Designing a minibinder for a cyclic-phosphate processing receiver domain

A lone phenylalanine stands among charged side chains at one end of this binding site, which runs across a strand and loop to an acidic helix. The target is a cyclic-phosphate processing receiver domain-containing protein from Methylococcaceae.

Target sequence: MAKTNSGKTGQALPFLRLLLIEDNPERIRLIESWLPSDVRLVVASSAGRAIGLLKTIKRNDESPYAGLLLDHDLQDQIVTEAERFLSGTNVLQFIIRHLPSDVPVLVHSMNFRRADDLVQKLRGAKFDVTRIPFSVLHKENLTEWLNDVRDIWEDQ

Starting binder, with 88 residues and two contacting helices: DSERRERILREIRHSEQRIVRLFQAYQLMLRALRQPLDEFLNSSGGHSREELQQRKRAHRRFRRKLYQQMEQQIEEQEEKIEQLRAQL

Folding the sequences together gives this model.
């Protein structure tokens, strides 16, 4: 039983929880490898999983997520006409509806047209959006985005 | 033909490389911008919570303006790549 000891476990570092909407396992592993130990990554590897997690967000003084990493192009979904219609575009509607707009968003999708549309819609909903296509995303620029995430989280 | 296709592909790669350089330049500017903020946040001066928050907000506003300037140049390169790919 991992219970807190009196006063001693109070030295545990605070952690940030990020939501990653990404279905490519290699990309997930790379992002995890770049994150510091005080960051917890919650992964939604399908549109249905992402929507399910977003719908559980309750209004309170703190968002459950300090930041969102988003790839609109979910490559390995089982595709029917209905599921194709429920693509990452539908996830976007749930992000705007359920996630507080003060949560910073990093868009790392490679598809330029979908990324541009996604970024414009999120900014129209007042999100702070940074786009770094995955091909140029690396530990250093992810860390710089995380600095802003920490600053915003600490101000709440 | 084959020569035309290879020329178009080379132009696409040049534009992709320009996008990489734009992100590298932006990263260097962000690093330079972050350093004075970190020095302020780590100073032993008795800064109020309000002063710390004001300095962080000013940093984020300036970072956003810098990113928006770079973003326009990125979008121009992405448009060029899209037009080139349509010719393949």
């Amino acid at each position: 039983m991992a219970k807190t000891n009196s006063g001693k476990t109070g030295q545990a570092l605070p952690f940030l929880r990020l939501l990653l909407i990404e279905d490519n396992p290699e990309r997930i592993r790379l992002i995890e490898s770049w994150l510091p130990s005080d960051v917890r990554l919650v992964v939604a590897s399908s549109a249905g999983r992402a929507i399910g997690l977003l719908k559980t967000i309750k209004r309170n003084d703190e968002s459950p997520y300090a930041g969102l990493l988003l790839d609109h192009d979910l490559q390995d979904q089982i595709v029917t006409e209905a599921e194709r219609f429920l693509s990452g575009t539908n996830v976007l509607q749930f992000i705007i509806r359920h996630l507080p707009s003060d949560v910073p968003v990093l868009v790392h999708s490679m598809n330029f047209r979908r990324a541009d549309d996604l970024v414009q819609k999120l900014r129209g909903a007042k999100f702070d959006v940074t786009r770094i296509p995955f091909s140029v995303l690396h530990k250093e620029n992810l860390t710089e985005w995380l600095n802003d995430v920490r600053d915003i989280w600490e101000d709440q | 033909d084959s020569e035309r296709r290879e020329r178009i592909l080379r132009e696409i790669r040049h534009s992709e490389q320009r996008i990489v350089r734009l992100f590298q330049a932006y990263q260097l500017m962000l690093r330079a911008l972050r350093q004075p903020l970190d020095e302020f946040l780590n100073s032993s001066g008795g800064h109020s919570r309000e002063e710390l928050q004001q300095r962080k907000r000013a940093h984020r506003r300036f970072r956003r303006k810098l990113y928006q300037q770079m973003e326009q140049q990125i979008e121009e390169q992405e448009e060029k790549i899209e037009q080139l790919r349509a010719q393949l």

Every structure and effect on binding here is computed by a predictive model, and none is measured. Each design edits the parent sequence, meaning the best so far, and is compared with it. Edits and bare position numbers refer to the binder, as does the old residue whose contacts a question describes. Its partners always belong to the target.

Q: Binder Phe23 rests against target Arg131, Ile132, Pro133 and Val136, Arg63 pairs with Asp128 and Asp148, and Arg64 with Asp128. What does F23W/R63T/R64N do?

A: Predicted binding is greatly reduced, and the model cannot place the binder reliably. Removing arginines that face aspartates may contribute, as may the bulkier ring.

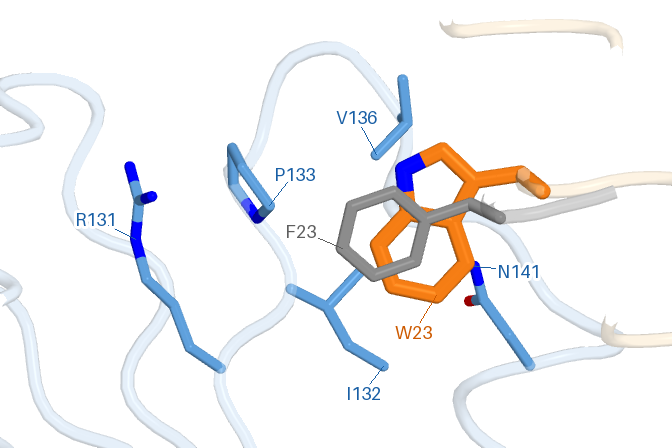
F23W near target Ile132, Pro133 and Val136, with the old side chain gray, the new one orange and target residues blue. Dashes in these pictures mark polar contacts in a single prediction; the discussion ignores those that don't recur across predictions.

Q: Binder Tyr26 has no consistent partner, Arg31 pairs with target Glu140 and Glu144, and Glu75 lies near Asp116. How does Y26I/R31V/E75L fare?

A: It is superior by the score and becomes the parent sequence. Binder Leu75 lies against target Phe112 and Asp116, while positions 26 and 31 make no lasting contact. Replacing charge repulsion with packing plausibly helps, though no edit is tested alone.

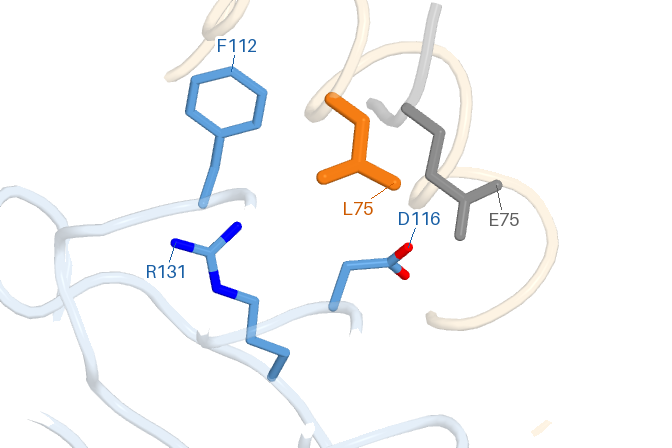
E75L beside target Phe112, Asp116 and Arg131.

Q: Binder Phe23 covers target Ile132, Pro133 and Val136, and Glu71 forms a salt bridge with Arg123. What follows from F23V/E71S?

A: The design scores far below the parent sequence. Binder Val23 reaches only Val136, Ser71 meets Arg131, and the binder shifts, losing salt bridges to target Glu154 and Asp155. Losing the acid that faces Arg123 may loosen its placement.

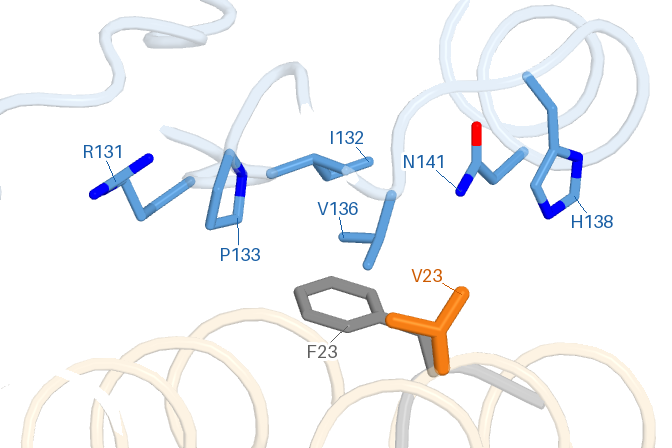
F23V near target Ile132, Pro133 and Val136.

Q: Binder Gln27 grazes target Glu140, Asn141 and Glu144, while Lys56 pairs with Asp151 and Glu154. What about Q27N/K56P?

A: By the model, it is much less likely to bind. Binder Asn27 contacts Ile132 and Asn141, and Pro56 touches Asp151 without the salt bridges. Proline probably costs both charge attraction and stability in the second helix.

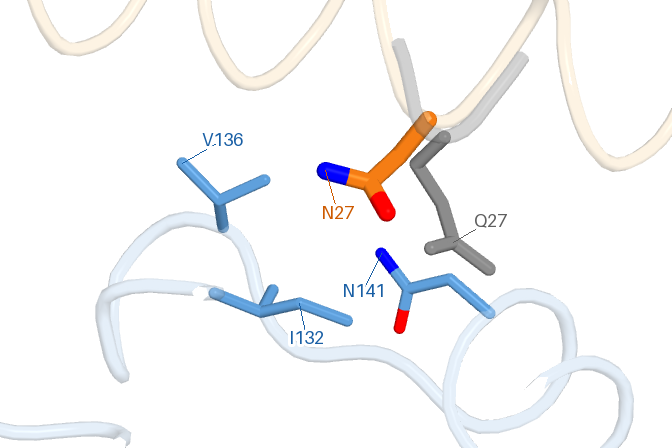
Q27N near target Ile132, Val136 and Asn141, with the old binder overlaid on the new pose.

Q: Binder Arg60 lies along target Asp148 and Ile152 and pairs with Asp155, while Glu71 pairs with Arg123. How does R60G/E71P compare?

A: It is far inferior by the score, with no dependable arrangement of the complex. Both edits remove a complementary charge and introduce a residue that tends to destabilize helices, and either effect could be responsible.

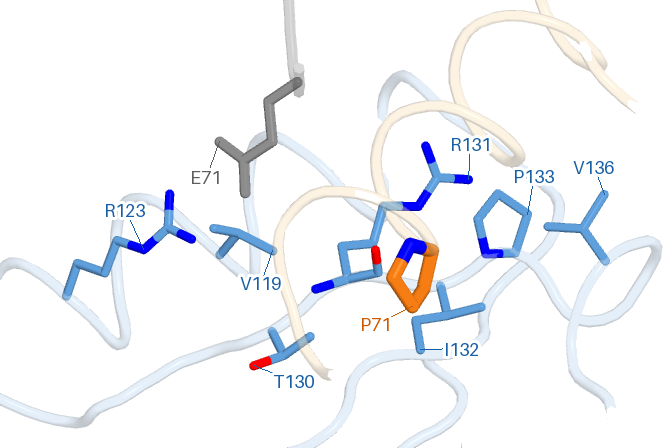
E71P near target Arg123 and Arg131, overlaid on the earlier design's pose.

Q: Binder Val20 brushes target Val136, and Arg63 bridges to Glu144 and Asp148. What happens with V20M/R63H?

A: Predicted binding is reduced. Binder Met20 still only brushes Val136, and His63 hydrogen-bonds to Asp148. A shorter, mostly neutral histidine seems a poor substitute for arginine beside these acids.

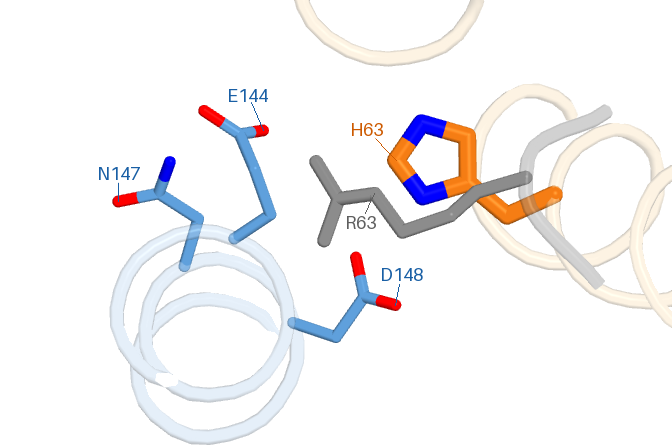
R63H beside target Glu144, Asn147 and Asp148.

Q: Binder Leu30 just reaches target Glu144, and Gln53 rests on Asp155. Where does L30I/Q53Y land?

A: It scores far below the parent sequence. Binder Ile30 and Tyr53 sit against those same partners, while binder Arg57 loses its salt bridge to Asp155. These small contact changes do not explain so large a drop.

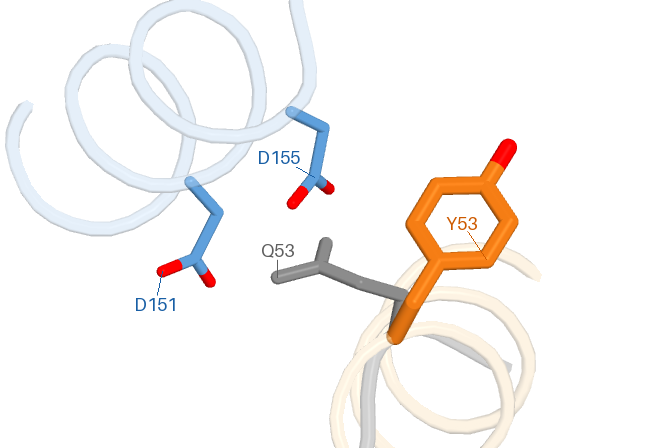
Q53Y near target Asp151 and Asp155.

Q: Binder Lys56 pairs with target Asp151 and Glu154, and Arg60 with Asp155. What is the effect of K56E/R60N?

A: Predicted binding is sharply reduced, and no reliable placement emerges. An acid and a neutral amide replace positive charges facing the target's acidic helix, probably turning attraction into repulsion.

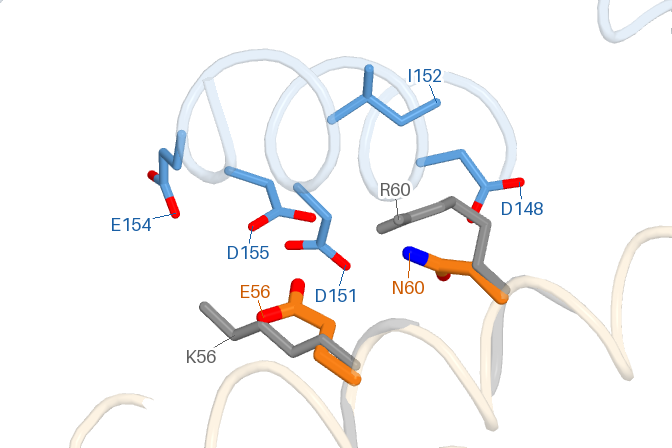
K56E/R60N near target Asp151, Glu154 and Asp155, overlaid on the earlier design's pose.

Q: Binder Phe23 contacts target Ile132, Pro133 and Val136, and Leu75 contacts Phe112 and Asp116. How does F23W/L75I do?

A: The design is inferior by the score. Binder Trp23 keeps Pro133 and Val136, and Ile75 keeps only Phe112. Both remain hydrophobic, so the larger ring or the altered branching may fit less well.

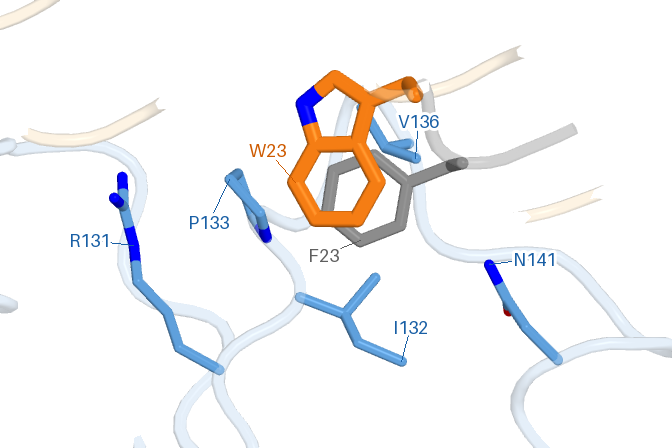
F23W beside target Ile132, Pro133 and Val136.

Q: Binder Gln53 touches target Asp155, and Arg63 pairs with Glu144 and Asp148. What comes of Q53E/R63W?

A: The model finds it far less likely to bind and cannot settle its position. Adding an acid and removing a base presumably both work against this negatively charged surface.

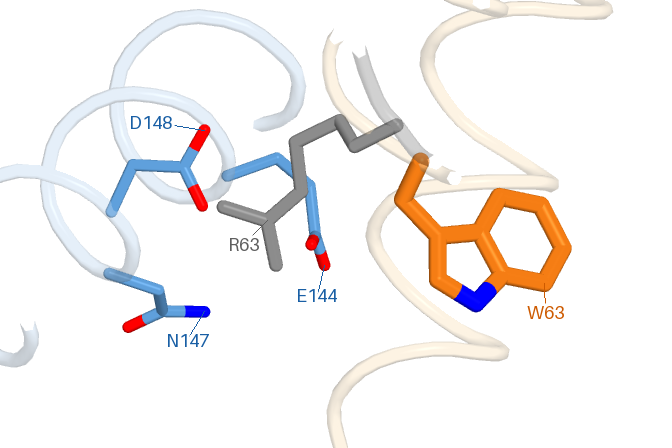
R63W near target Glu144, Asn147 and Asp148, overlaid on the earlier design's pose.

Q: Binder Arg64 now only skims target Asp128, and Glu71 pairs with Arg123. What does R64Y/E71R bring?

A: Predicted binding is greatly reduced. Binder Tyr64 leans on Arg123, while Arg71 contacts Gln120 and forms a salt bridge with Asp116. The new pairing apparently cannot replace the old one, and target Arg123 may repel the reversed charge.

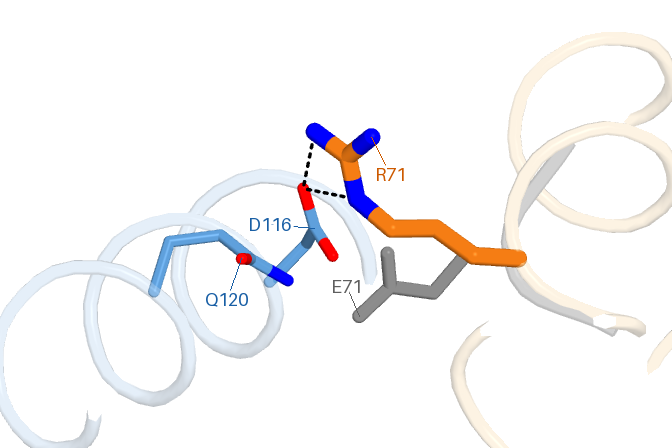
E71R near target Asp116 and Gln120, with the old binder overlaid on the new pose.

Q: Binder Arg60 spans target Asp148, Ile152 and Asp155, while Glu82 touches Phe112 and pairs with Arg113. How does R60K/E82Q turn out?

A: It is far inferior by the score, and its placement is uncertain. Lysine keeps the charge but lacks arginine's broad hydrogen-bonding tip, while glutamine gives up the charge facing target Arg113. Either could matter.

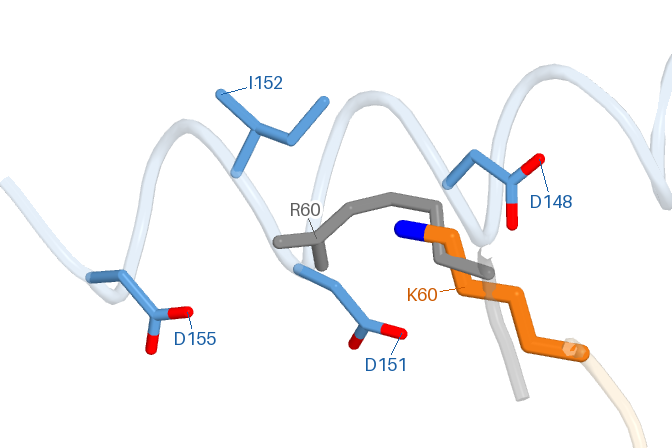
R60K beside target Asp148, Ile152 and Asp155.

Q: Binder Gln27 lightly contacts target Glu140, Asn141 and Glu144, Arg64 skims Asp128, and Gln68 meets Arg123. What about Q27N/R64I/Q68Y?

A: This design scores below the parent sequence. Binder Asn27 hydrogen-bonds to Glu140, Ile64 rests on Asp128 and Tyr68 on Arg123, and binder Arg63 regains a salt bridge to Asp128. The contacts offer no clear reason for the decline.

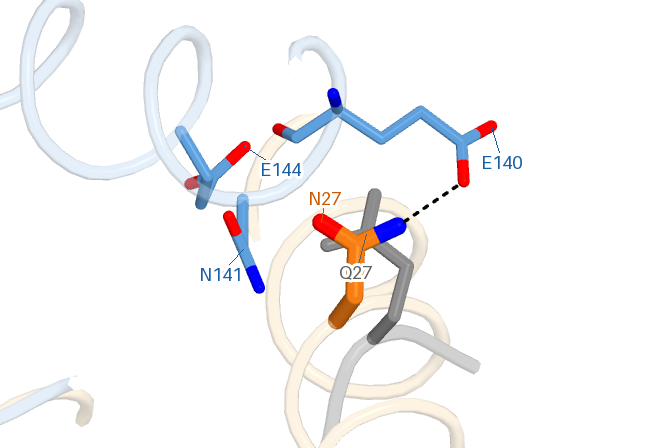
Q27N near target Glu140, Asn141 and Glu144.

Q: Binder Gln53 touches target Asp155, Arg60 pairs with that same acid, and Glu78 contacts Phe112 and pairs with Arg131. How does Q53H/R60V/E78Y fare?

A: By the model, binding is much less likely. Binder His53 hydrogen-bonds to Asp155, Val60 retains contact with Asp148 and Ile152, and Tyr78 lies against Phe112 and Pro133. Packing seems unable to compensate for the salt bridges lost at positions 60 and 78.

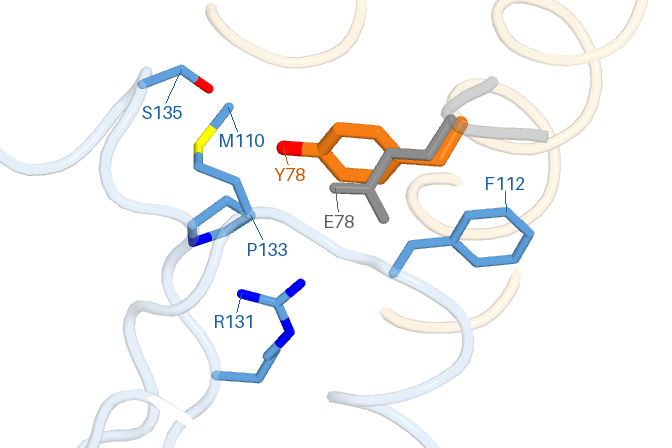
E78Y among target Phe112, Arg131 and Pro133.

Q: Binder Gln27 grazes target Glu140, Asn141 and Glu144, and Leu75 sits against Phe112 and Asp116. What does Q27K/L75K do?

A: Predicted binding is essentially unchanged, and the parent sequence stays. Binder Lys27 pairs with Glu140 and Lys75 with Asp116, but position 75 loses its contact with Phe112. The new attraction may roughly offset the lost packing.

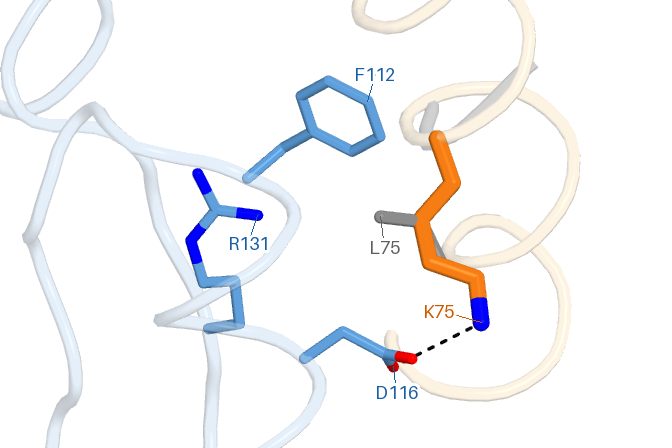
L75K beside target Phe112, Asp116 and Arg131.

Q: Binder Gln27 has those same light contacts, and Tyr67 lies on target Thr130 and Ile132. How does Q27N/Y67H compare?

A: Predicted binding is improved, and both edits are carried forward. Binder Asn27 settles against Asn141, and His67 keeps the tyrosine's partners. Elsewhere, binder Gln53 gains a hydrogen bond to target Asp155 as binder Arg57 loses its salt bridge there. Smaller side chains may seat the helices better, though neither edit can claim the gain alone.

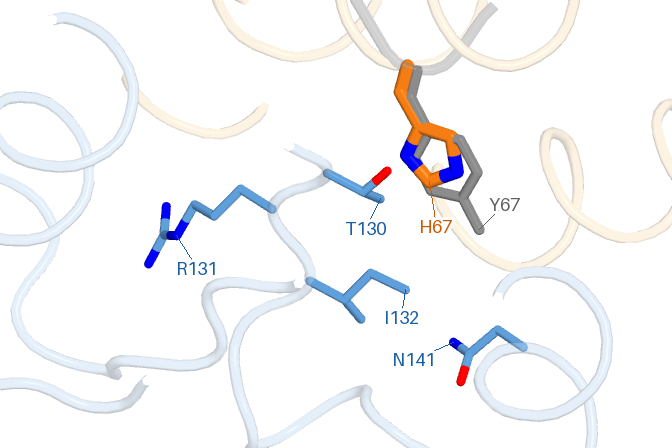
Y67H near target Thr130, Arg131 and Ile132.

Q: Binder Phe23 covers target Ile132, Pro133 and Val136, and Ile74 just reaches Arg131 and Pro133. What follows from F23V/I74V?

A: The design scores above the parent sequence and replaces it. Binder Val23 contacts Val136 and Val74 contacts Pro133. Binder Arg34 gains salt bridges to Glu144 and Asp148, and Lys56 to Asp155, perhaps because less bulk allows a closer fit. The contrast with F23V/E71S suggests that E71S drives that earlier drop, although the backgrounds differ.

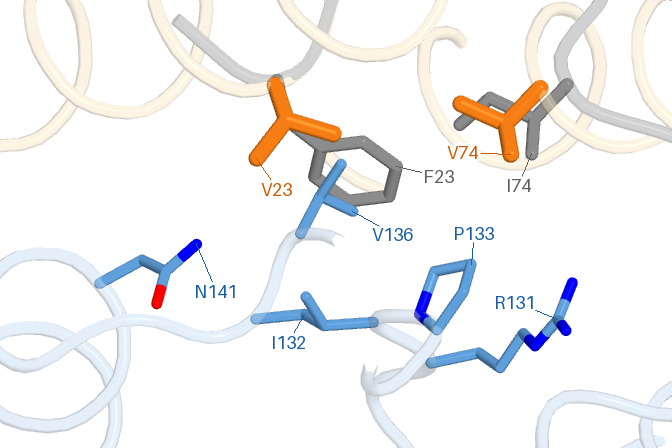
F23V/I74V near target Arg131, Pro133 and Val136.

Q: Binder Phe62 has no regular partner, while Glu71 pairs with target Arg123 and hydrogen-bonds to the backbone of Arg131. What happens with F62E/E71H?

A: It is far inferior by the score, with no trustworthy placement. Histidine probably cannot reproduce the glutamate's interactions, although the new acid at position 62 may also contribute.

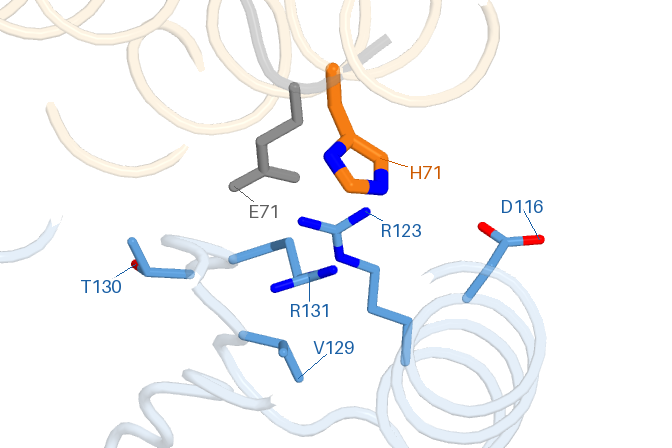
E71H near target Arg123, Thr130 and Arg131.

The best design overall combines Y26I/R31V/E75L, Q27N/Y67H and F23V/I74V. It scores far above the starting binder, and its interface is predicted with confidence.

Final sequence: DSERRERILREIRHSEQRIVRLVQAINLMLVALRQPLDEFLNSSGGHSREELQQRKRAHRRFRRKLHQQMEQQVLEQEEKIEQLRAQL

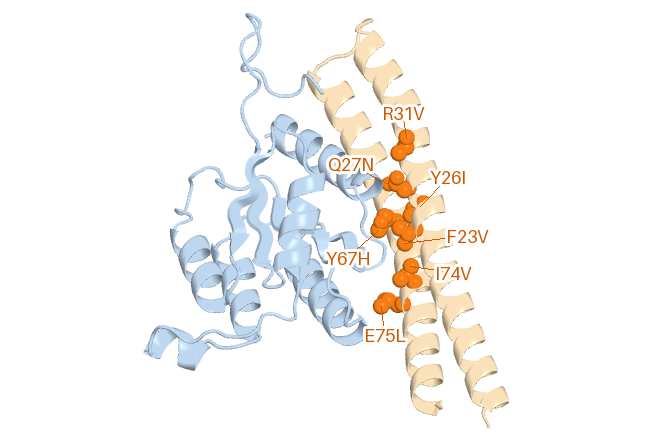
The final complex, with the target pale blue, the binder pale orange and side chains that differ from the start as orange spheres.

The predictions favor a binder whose charges complement each part of the site. Binder Arg34, Lys56, Arg60 and Arg63 face the target's acidic helix from Glu144 to Asp155. Farther along, binder Glu71, Glu78 and Glu82 pair with target Arg123, Arg131 and Arg113, respectively. Every design that replaces binder Arg60 or Glu71 scores far lower, although each carries other edits too.

Around these charges, the model prefers modest side chains: binder Val23 and Val74 against target Val136 and Pro133, binder Asn27 and His67 against target Asn141 and Thr130, and binder Leu75 against target Phe112. The predictions argue against acids facing target Asp116 or the acidic helix, proline or glycine within the contacting helices, and tryptophan at position 23.